# Tuning a helical minibinder against ribosomal protein bL21

A beta sheet poses an awkward chemical problem for a binder, because side chains of very different character can lie next to one another. This site on bL21, a protein of the bacterial large ribosomal subunit, mixes leucine, isoleucine and phenylalanine with glutamine, glutamate and several lysines. A partner has to cover nonpolar surface while leaving polar groups either in water or paired with something suitable.

Target sequence: MYAIIEVGGKQYKVEEGMELYTEKLVGYEPGAEVVLDKVLFVKGDSAKIGKPYVENAKVVAEVVKHGKDKKVLVVKFQGRKNYRRKKGHRQHYTALKIKKIEA

Starting minibinder, 74 residues: GVEYLFRLAERLFRKNKNGSYVNELLIKLIEVFKDKKELKEFGKEFDKRFKKDEELRETMKMVVEAAIDVLEDQ

This is the structural model for those sequences.
Amino acid sequence: MYAIIEVGGKQYKVEEGMELYTEKLVGYEPGAEVVLDKVLFVKGDSAKIGKPYVENAKVVAEVVKHGKDKKVLVVKFQGRKNYRRKKGHRQHYTALKIKKIEA
Amino acid sequence: GVEYLFRLAERLFRKNKNGSYVNELLIKLIEVFKDKKELKEFGKEFDKRFKKDEELRETMKMVVEAAIDVLEDQ
Repeated sequence: MYAIIEVGGKQYKVEEGMELYTEKLVGYEPGAEVVLDKVLFVKGDSAKIGKPYVENAKVVAEVVKHGKDKKVLVVKFQGRKNYRRKKGHRQHYTALKIKKIEA
Repeated sequence: GVEYLFRLAERLFRKNKNGSYVNELLIKLIEVFKDKKELKEFGKEFDKRFKKDEELRETMKMVVEAAIDVLEDQ
């Protein structure tokens, strides 16, 4: 059984027991329960296509952590030993444990 | 045709502000393709066409897999 969900303008295929990394969910602390009701598609015993969301479907998840990825963007100039670096863009994320798909 | 679907997918990804394009693409794929074999072939051609755009390829993979599951329910 899996679902396709929308979180923060992005779409994800999720299964129970999965750890999902999304853009930060403001207002949730680690250990908090998150109910994700923007369910686009569910494959259980049968397939259900949302219009755009599947009615009475939700994904229950638990916040594992919030964090930041530190990205270093390296700009290299051909034929030179002194490479100029741009500071990485930090991306704030939330890690979610997918507990249950209800549909 | 197939080229129309490639352009449609690319346009929807570039302008997408919500997930409704996933459902629109899914419905179009099951309308156009008759079986799992055709859908898999489309997926391969899509991957070749958009070799340098991983996010687009990942999303289309999701949509193709869902379309196959829909056709198998029928």

All structures here were modeled, so every effect on binding is a prediction and not a measurement.

The starting binder met the target with two helices. From helix 2, Gly19, Tyr21, Val22, Asn23 and Leu26 spanned a surface running from target Glu6 and Gln11 to Ile49 and Pro52. From helix 4, Met62, Glu65, Ala66, Asp69, Val70 and Asp73 reached a neighboring strip that included target Tyr2, Lys13, Phe41 and Lys43.

## 1. G19Q, I30T and A66Y

With G19Q, I30T and A66Y, predicted binding was far weaker than for the starting design. The variant could not be placed reliably on the target. Previously, the backbone of binder Gly19 had hydrogen-bonded to target Glu6, Ile30 had grazed target Ile49, and Ala66 had rested against target Phe41. Enlarging two small interface residues may have crowded the site, but no swap was tested separately.

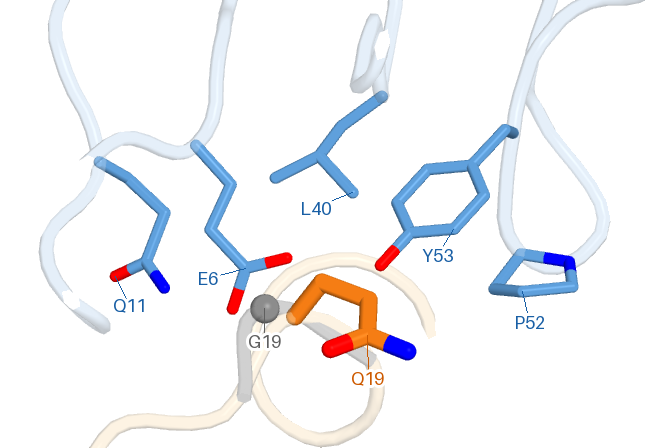
G19Q near target Glu6, Gln11, Leu40, Pro52 and Tyr53, with the old side chain gray, the new one orange and target residues blue. Throughout, dashed lines are the polar contacts of just the one model drawn; only those that persist from model to model count as bonds in the text.

## 2. V22F and T59N

Together, V22F and T59N were predicted to boost binding. In helix 2, Val22 had touched target Gln11 and Leu40, whereas Phe22 lay against Ile4, Leu40 and Phe41, a wholly nonpolar group well suited to an aromatic ring. In helix 4, Asn59 brushed target Gln11, where Thr59 had made no lasting contact. Binder Asn23 lost its hydrogen bond to the backbone of target Pro52.

The ring seems the likelier source of the gain, although it was not isolated. Both swaps were carried forward in the best design so far.

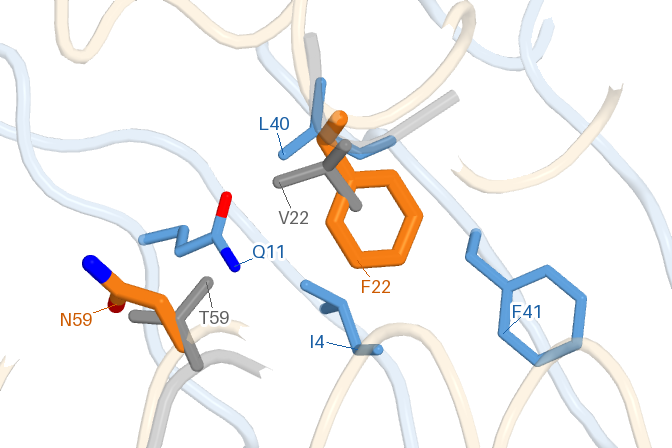
V22F and T59N with target Ile4, Gln11, Leu40 and Phe41.

## 3. E65Q, A66V and D69P

The helix 4 swaps E65Q, A66V and D69P were predicted to be severely damaging, and no dependable bound arrangement emerged. Binder Glu65 had formed a salt bridge with target Lys13, Ala66 had met Phe41, and Asp69 had hydrogen-bonded to Tyr2 while touching Lys43. Removing negative charge near lysines could have hurt. So could destabilizing the helix, since valine is a poor helix former and proline lacks the backbone NH that a helix needs.

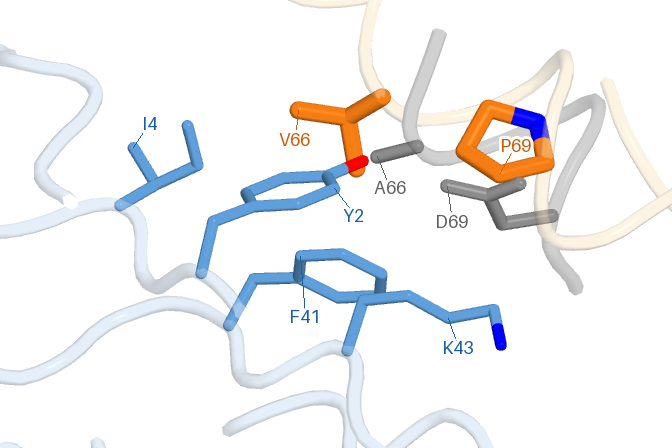
A66V and D69P beside target Tyr2, Ile4, Phe41 and Lys43.

## 4. N18V

On its own, N18V left predicted affinity about the same. Asn18 in helix 2 had only skimmed target Glu6, while valine settled against Glu6, Gly9, Lys10 and Gln11. Covering this largely polar patch apparently earned little, and the swap was not adopted at this step.

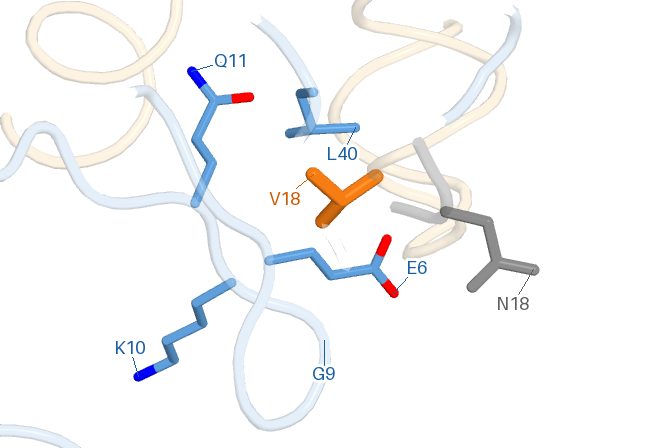
N18V with target Glu6, Gly9, Lys10, Gln11 and Leu40.

## 5. N18V, N23Y and K40E

Predicted affinity was higher when N18V came with N23Y and K40E. Val18 again covered target Glu6 and Gly9 through Gln11, and also reached Leu40. At binder position 23, asparagine's hydrogen bond to the backbone of target Gly50 gave way to a tyrosine lying against Ile49 and Lys51. Binder position 40, in helix 3, had no persistent contact as either lysine or glutamate.

A ring can cover both isoleucine and the hydrocarbon stem of lysine, which makes Tyr23 a plausible contributor, though a charge effect or cooperation among the swaps remains possible. All three were kept.

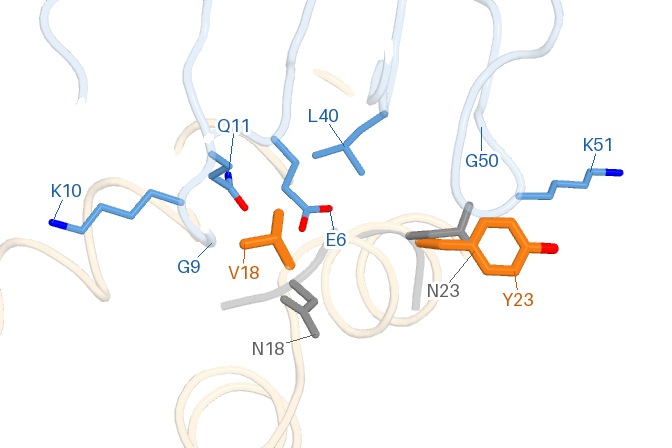
N18V and N23Y among target Glu6, Gly9, Lys10, Gln11, Leu40, Gly50 and Lys51.

## 6. G19V, M62V and D69Q

Combining G19V, M62V and D69Q was predicted to diminish binding sharply. Val19 touched target Leu40, Pro52 and Tyr53 but lacked glycine's backbone hydrogen bond to Glu6. Met62 had stretched across target Ile4, Gln11, Tyr12 and Lys13, and the shorter valine reached only Ile4. Gln69 stayed against target Lys43 but lost aspartate's hydrogen bond to Tyr2. Binder Leu26 and Asn59 also lost contacts, suggesting a broadly loosened interface.

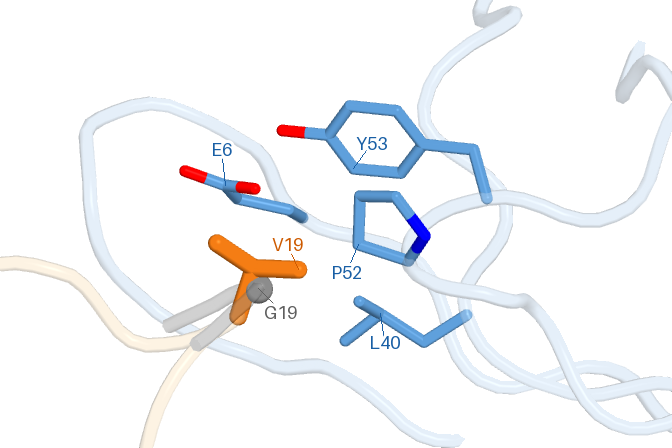
G19V near target Glu6, Leu40, Pro52 and Tyr53.

## 7. Y21F

The single swap Y21F was predicted to be advantageous. Tyr21 in helix 2 had leaned on target Gln11 and hydrogen-bonded to it, while phenylalanine scarcely reached it. Binder Gly19 also lost its bond to target Glu6, but Tyr23 spread onto target Gly50 and Pro52.

Removing the hydroxyl may have let the helix settle differently. A hydrogen bond at an interface replaces bonds to water, so its net value can be small. This variant became the best design so far.

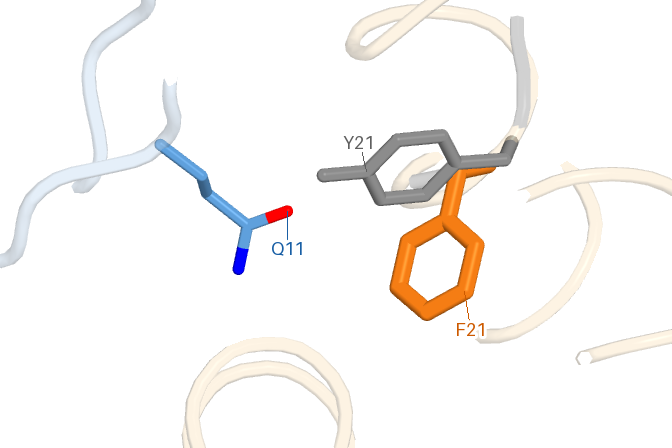
Y21F beside target Gln11.

## 8. E55M

E55M was predicted to be tolerated, with no clear gain, and was not kept. Glu55 in helix 4 had formed a salt bridge with target Lys10, which methionine merely grazed. That ion pair seems to have contributed little, as is common where water competes for charges.

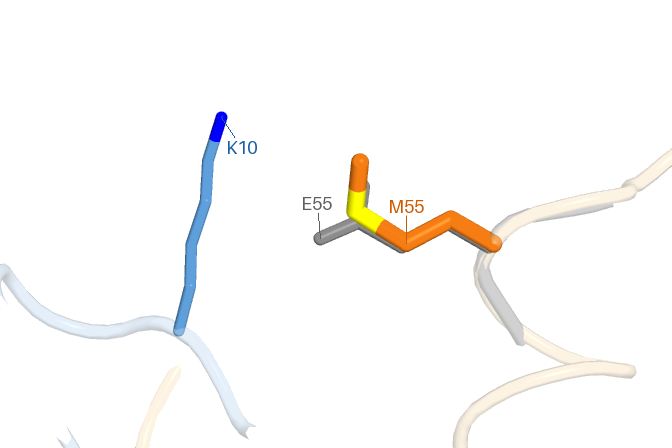
E55M beside target Lys10.

## 9. Y23D and N59L

Predicted affinity was much lower with Y23D and N59L. Tyr23 had covered target Ile49 through Pro52, but aspartate made only glancing contact there. Leu59 still touched target Gln11 without the backbone hydrogen bond seen with Asn59, and binder Val18 slipped off target Lys10. A short, charged side chain is probably a poor substitute for a broad ring, although either swap could have contributed.

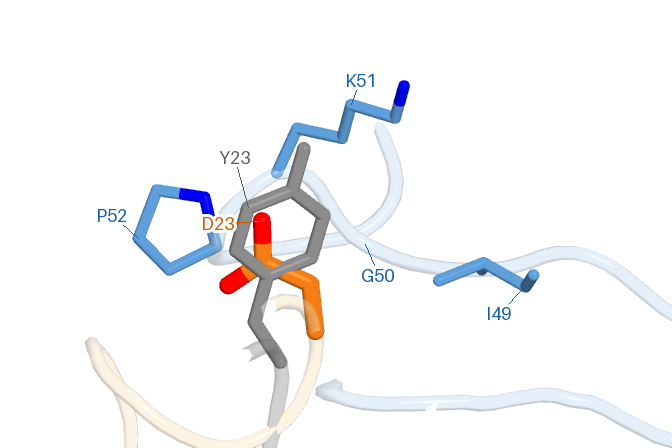
Y23D with target Ile49, Gly50, Lys51 and Pro52.

## 10. V18S, F22P and Y23T

A variant carrying V18S, F22P and Y23T had far weaker predicted binding. Ser18 gave up valine's coverage of target Gly9 through Gln11, Pro22 retained Leu40 but lost Ile4 and Phe41, and Thr23 only skirted the surface that tyrosine had covered. Binder Asn59 also left target Gln11. The swaps shrank much of helix 2's binding face, and proline may have distorted the helix as well.

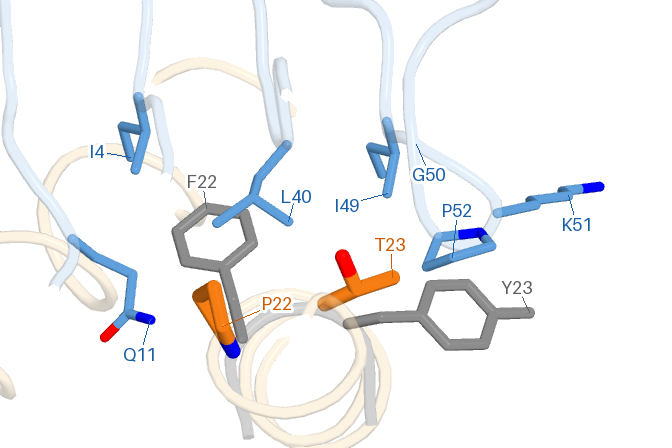
Y23T and F22P among target Ile4, Gln11, Leu40 and Ile49 through Pro52.

## 11. N16G, G19E and Y23R

With N16G, G19E and Y23R, predicted binding was essentially unchanged, and none was retained. The loop swap at position 16 removed a faint contact with target Gly9. Glu19 pressed against target Pro52 and Tyr53 but approached the like charge of Glu6. Arg23 covered less than tyrosine had, yet touched target Lys51 and hydrogen-bonded to the backbone of Gly50. Gains and losses may have balanced, with the long arginine partly standing in for the ring.

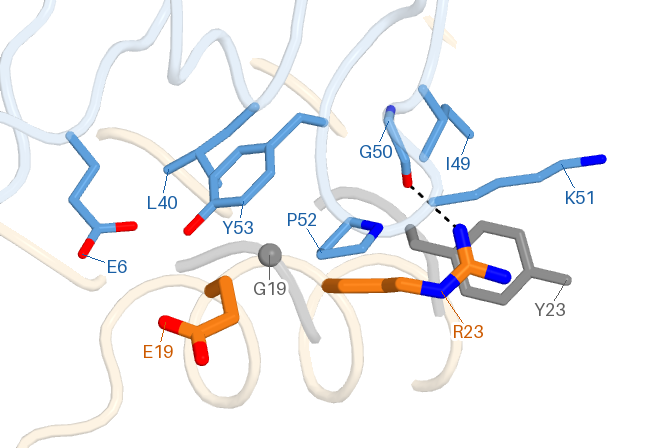
Y23R and G19E near target Glu6, Leu40 and Ile49 through Tyr53.

## 12. V18H and E65Y

V18H with E65Y was predicted to diminish binding. His18 kept target Gly9 and Lys10 and added a hydrogen bond to the Gly9 backbone, but lost Glu6 and Gln11. Tyr65 traded the salt bridge with target Lys13 for a marginal contact with Tyr2. New contacts from binder Phe22 and Asn59 to target Gln11 evidently did not compensate. The missing charge pair is one possible cause.

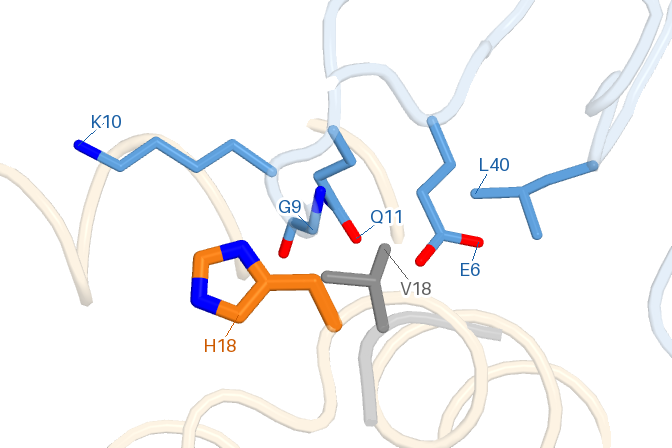
V18H with target Glu6, Gly9, Lys10, Gln11 and Leu40.

## 13. F22K, Y23T and D73S

The set F22K, Y23T and D73S was predicted to be highly damaging. Lys22 abandoned target Ile4, Leu40 and Phe41, as might be expected of a charge offered nonpolar partners, and Thr23 held only Ile49. Asp73 in helix 4 had paired with target Lys43 and hydrogen-bonded to the backbone of Ala47, but serine did neither. Binder Phe21 gained contacts with target Ile4 and Gln11 while Val18 and Asn59 lost some, suggesting a shifted fit.

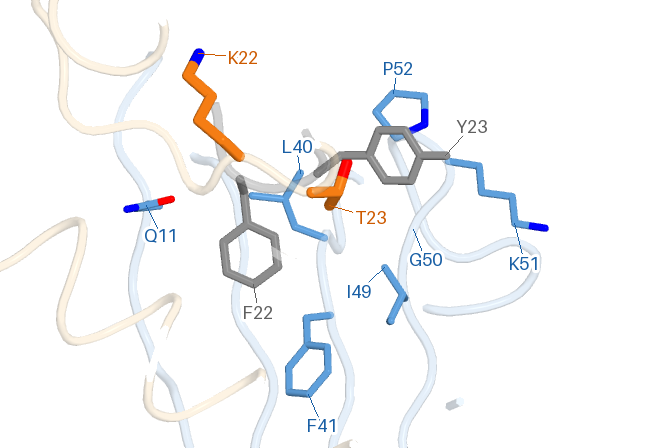
Y23T and F22K near target Gln11, Leu40, Phe41 and Ile49 through Pro52.

## 14. S20R and K61G

Predicted affinity was far lower after S20R and K61G. Neither binder position touched the target consistently before or after, so direct contacts do not explain the result. Elsewhere, binder Tyr23 lost target Gly50 and Pro52 and Val18 lost Gly9, while binder Gly19 and Glu65 gained contacts. A flexible glycine might have weakened helix 4, but that is conjecture.

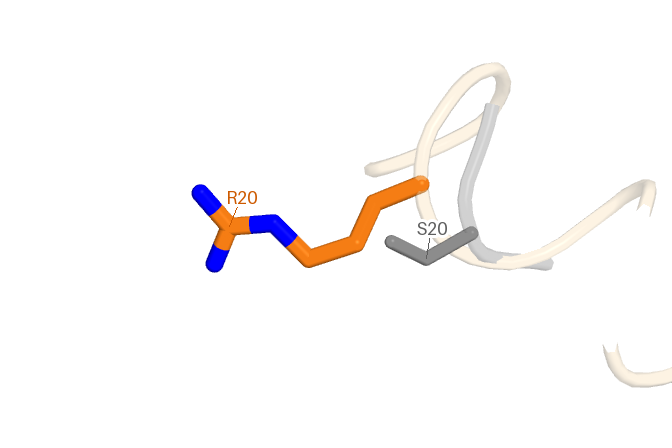
S20R, with no target residue close enough to be drawn.

## 15. A66G

A66G made little difference to predicted affinity. Alanine's methyl group had sat against target Phe41, whereas glycine made only slight contact with Phe41 and Tyr2. The methyl appeared dispensable, but removing it offered no advantage, so Ala66 stayed.

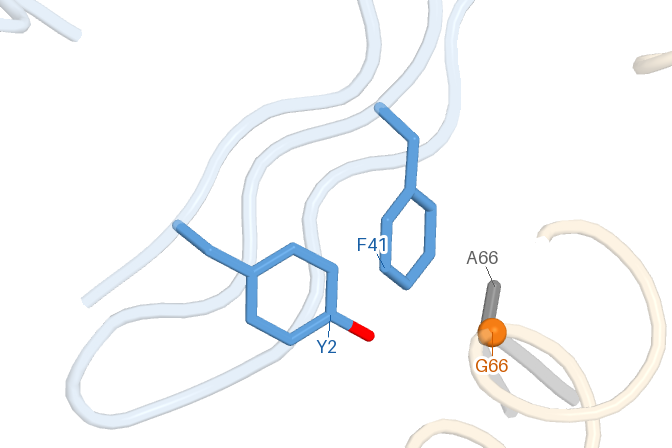
A66G beside target Tyr2 and Phe41.

## 16. L26S

The swap L26S was predicted to be tolerated, without improving on the best design so far. Leu26 in helix 2 had bridged target Phe41 and Ile49. Serine kept only Ile49, and binder Val70 also lost Phe41. The contacts do not explain why these losses cost so little. Leucine was retained.

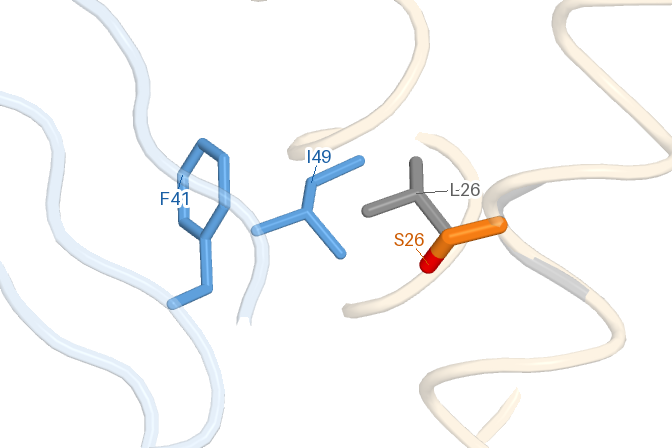
L26S with target Phe41 and Ile49.

## 17. L26I

With L26I, predicted binding was much weaker. Like serine, isoleucine kept target Ile49 and lost Phe41, so that loss alone cannot account for the drop. Here binder Val18 also came away from target Glu6, Gly9 and Lys10. Isoleucine branches next to the backbone and may have nudged helix 2 out of position, which would make shape more important here than hydrophobicity.

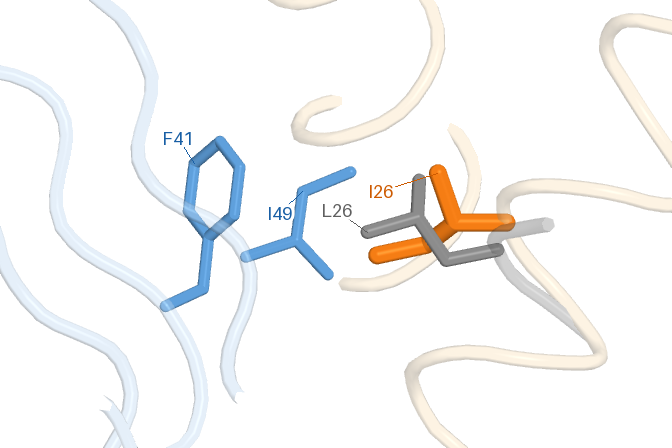
L26I with target Phe41 and Ile49.

## 18. A66T

A66T was predicted to be damaging. Threonine still met target Phe41, but binder Leu26 lost Phe41, Met62 lost target Ile4, and Asp69 no longer rested on target Lys43. Given that glycine had been tolerated, the likely problem was a larger, branched side chain displacing its neighbors.

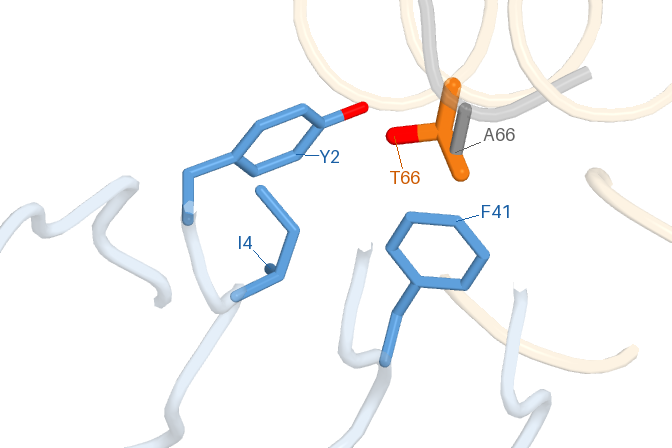
A66T near target Tyr2, Ile4 and Phe41.

## 19. G19E

Alone, G19E left predicted binding about where it was and was not adopted. Gly19 had lightly touched target Glu6, Leu40 and Pro52. Glutamate made firmer contact with Pro52 and reached Tyr53, but repulsion from nearby Glu6 may have canceled any benefit.

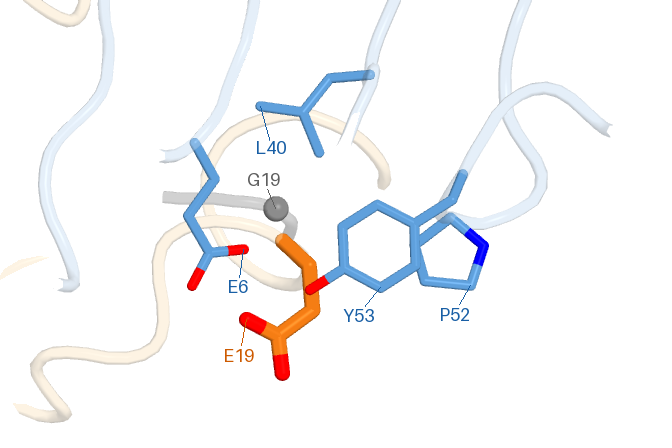
G19E near target Glu6, Leu40, Pro52 and Tyr53.

## What this target wants from a binder

The best design overall was variant 7, carrying N18V, Y21F, V22F, N23Y, K40E and T59N. Its predicted binding was far stronger than that of the starting design, and its interface was modeled with confidence.

Final sequence: GVEYLFRLAERLFRKNKVGSFFYELLIKLIEVFKDKKELEEFGKEFDKRFKKDEELRENMKMVVEAAIDVLEDQ

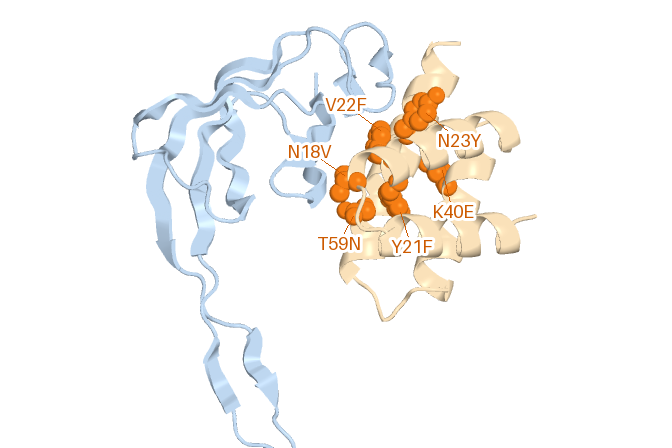
The final complex, with the target pale blue, the binder pale orange and side chains that differ from the start shown as orange spheres.

On binder helix 2, the predictions favor aromatic coverage: Phe22 over target Ile4, Leu40 and Phe41, and Tyr23 along Ile49 through Pro52. Neither was changed alone, and arginine at 23 was tolerated in one combination. Phenylalanine is preferred to tyrosine at 21, the only gain traced to a single swap. Val18 added contact but no clear benefit by itself.

On helix 4, the favored design places Met62 across target Ile4 and Gln11 through Lys13, Asn59 at Gln11, a very small residue at 66 against Phe41, and Val70 over Phe41 and Ile49. Acidic side chains serve the polar groups, with Glu65 meeting target Lys13, Asp69 meeting Tyr2 and Asp73 meeting Lys43. Support for these acids comes from combined swaps, while the salt bridge from binder Glu55 appeared optional.

The predictions argue against isoleucine at binder position 26 and threonine at 66. Less directly, they disfavor other enlargements at 66, proline in either contact helix, lysine at 22 and short polar residues at 23. Even positions without steady target contact, such as 20 and 61, call for care.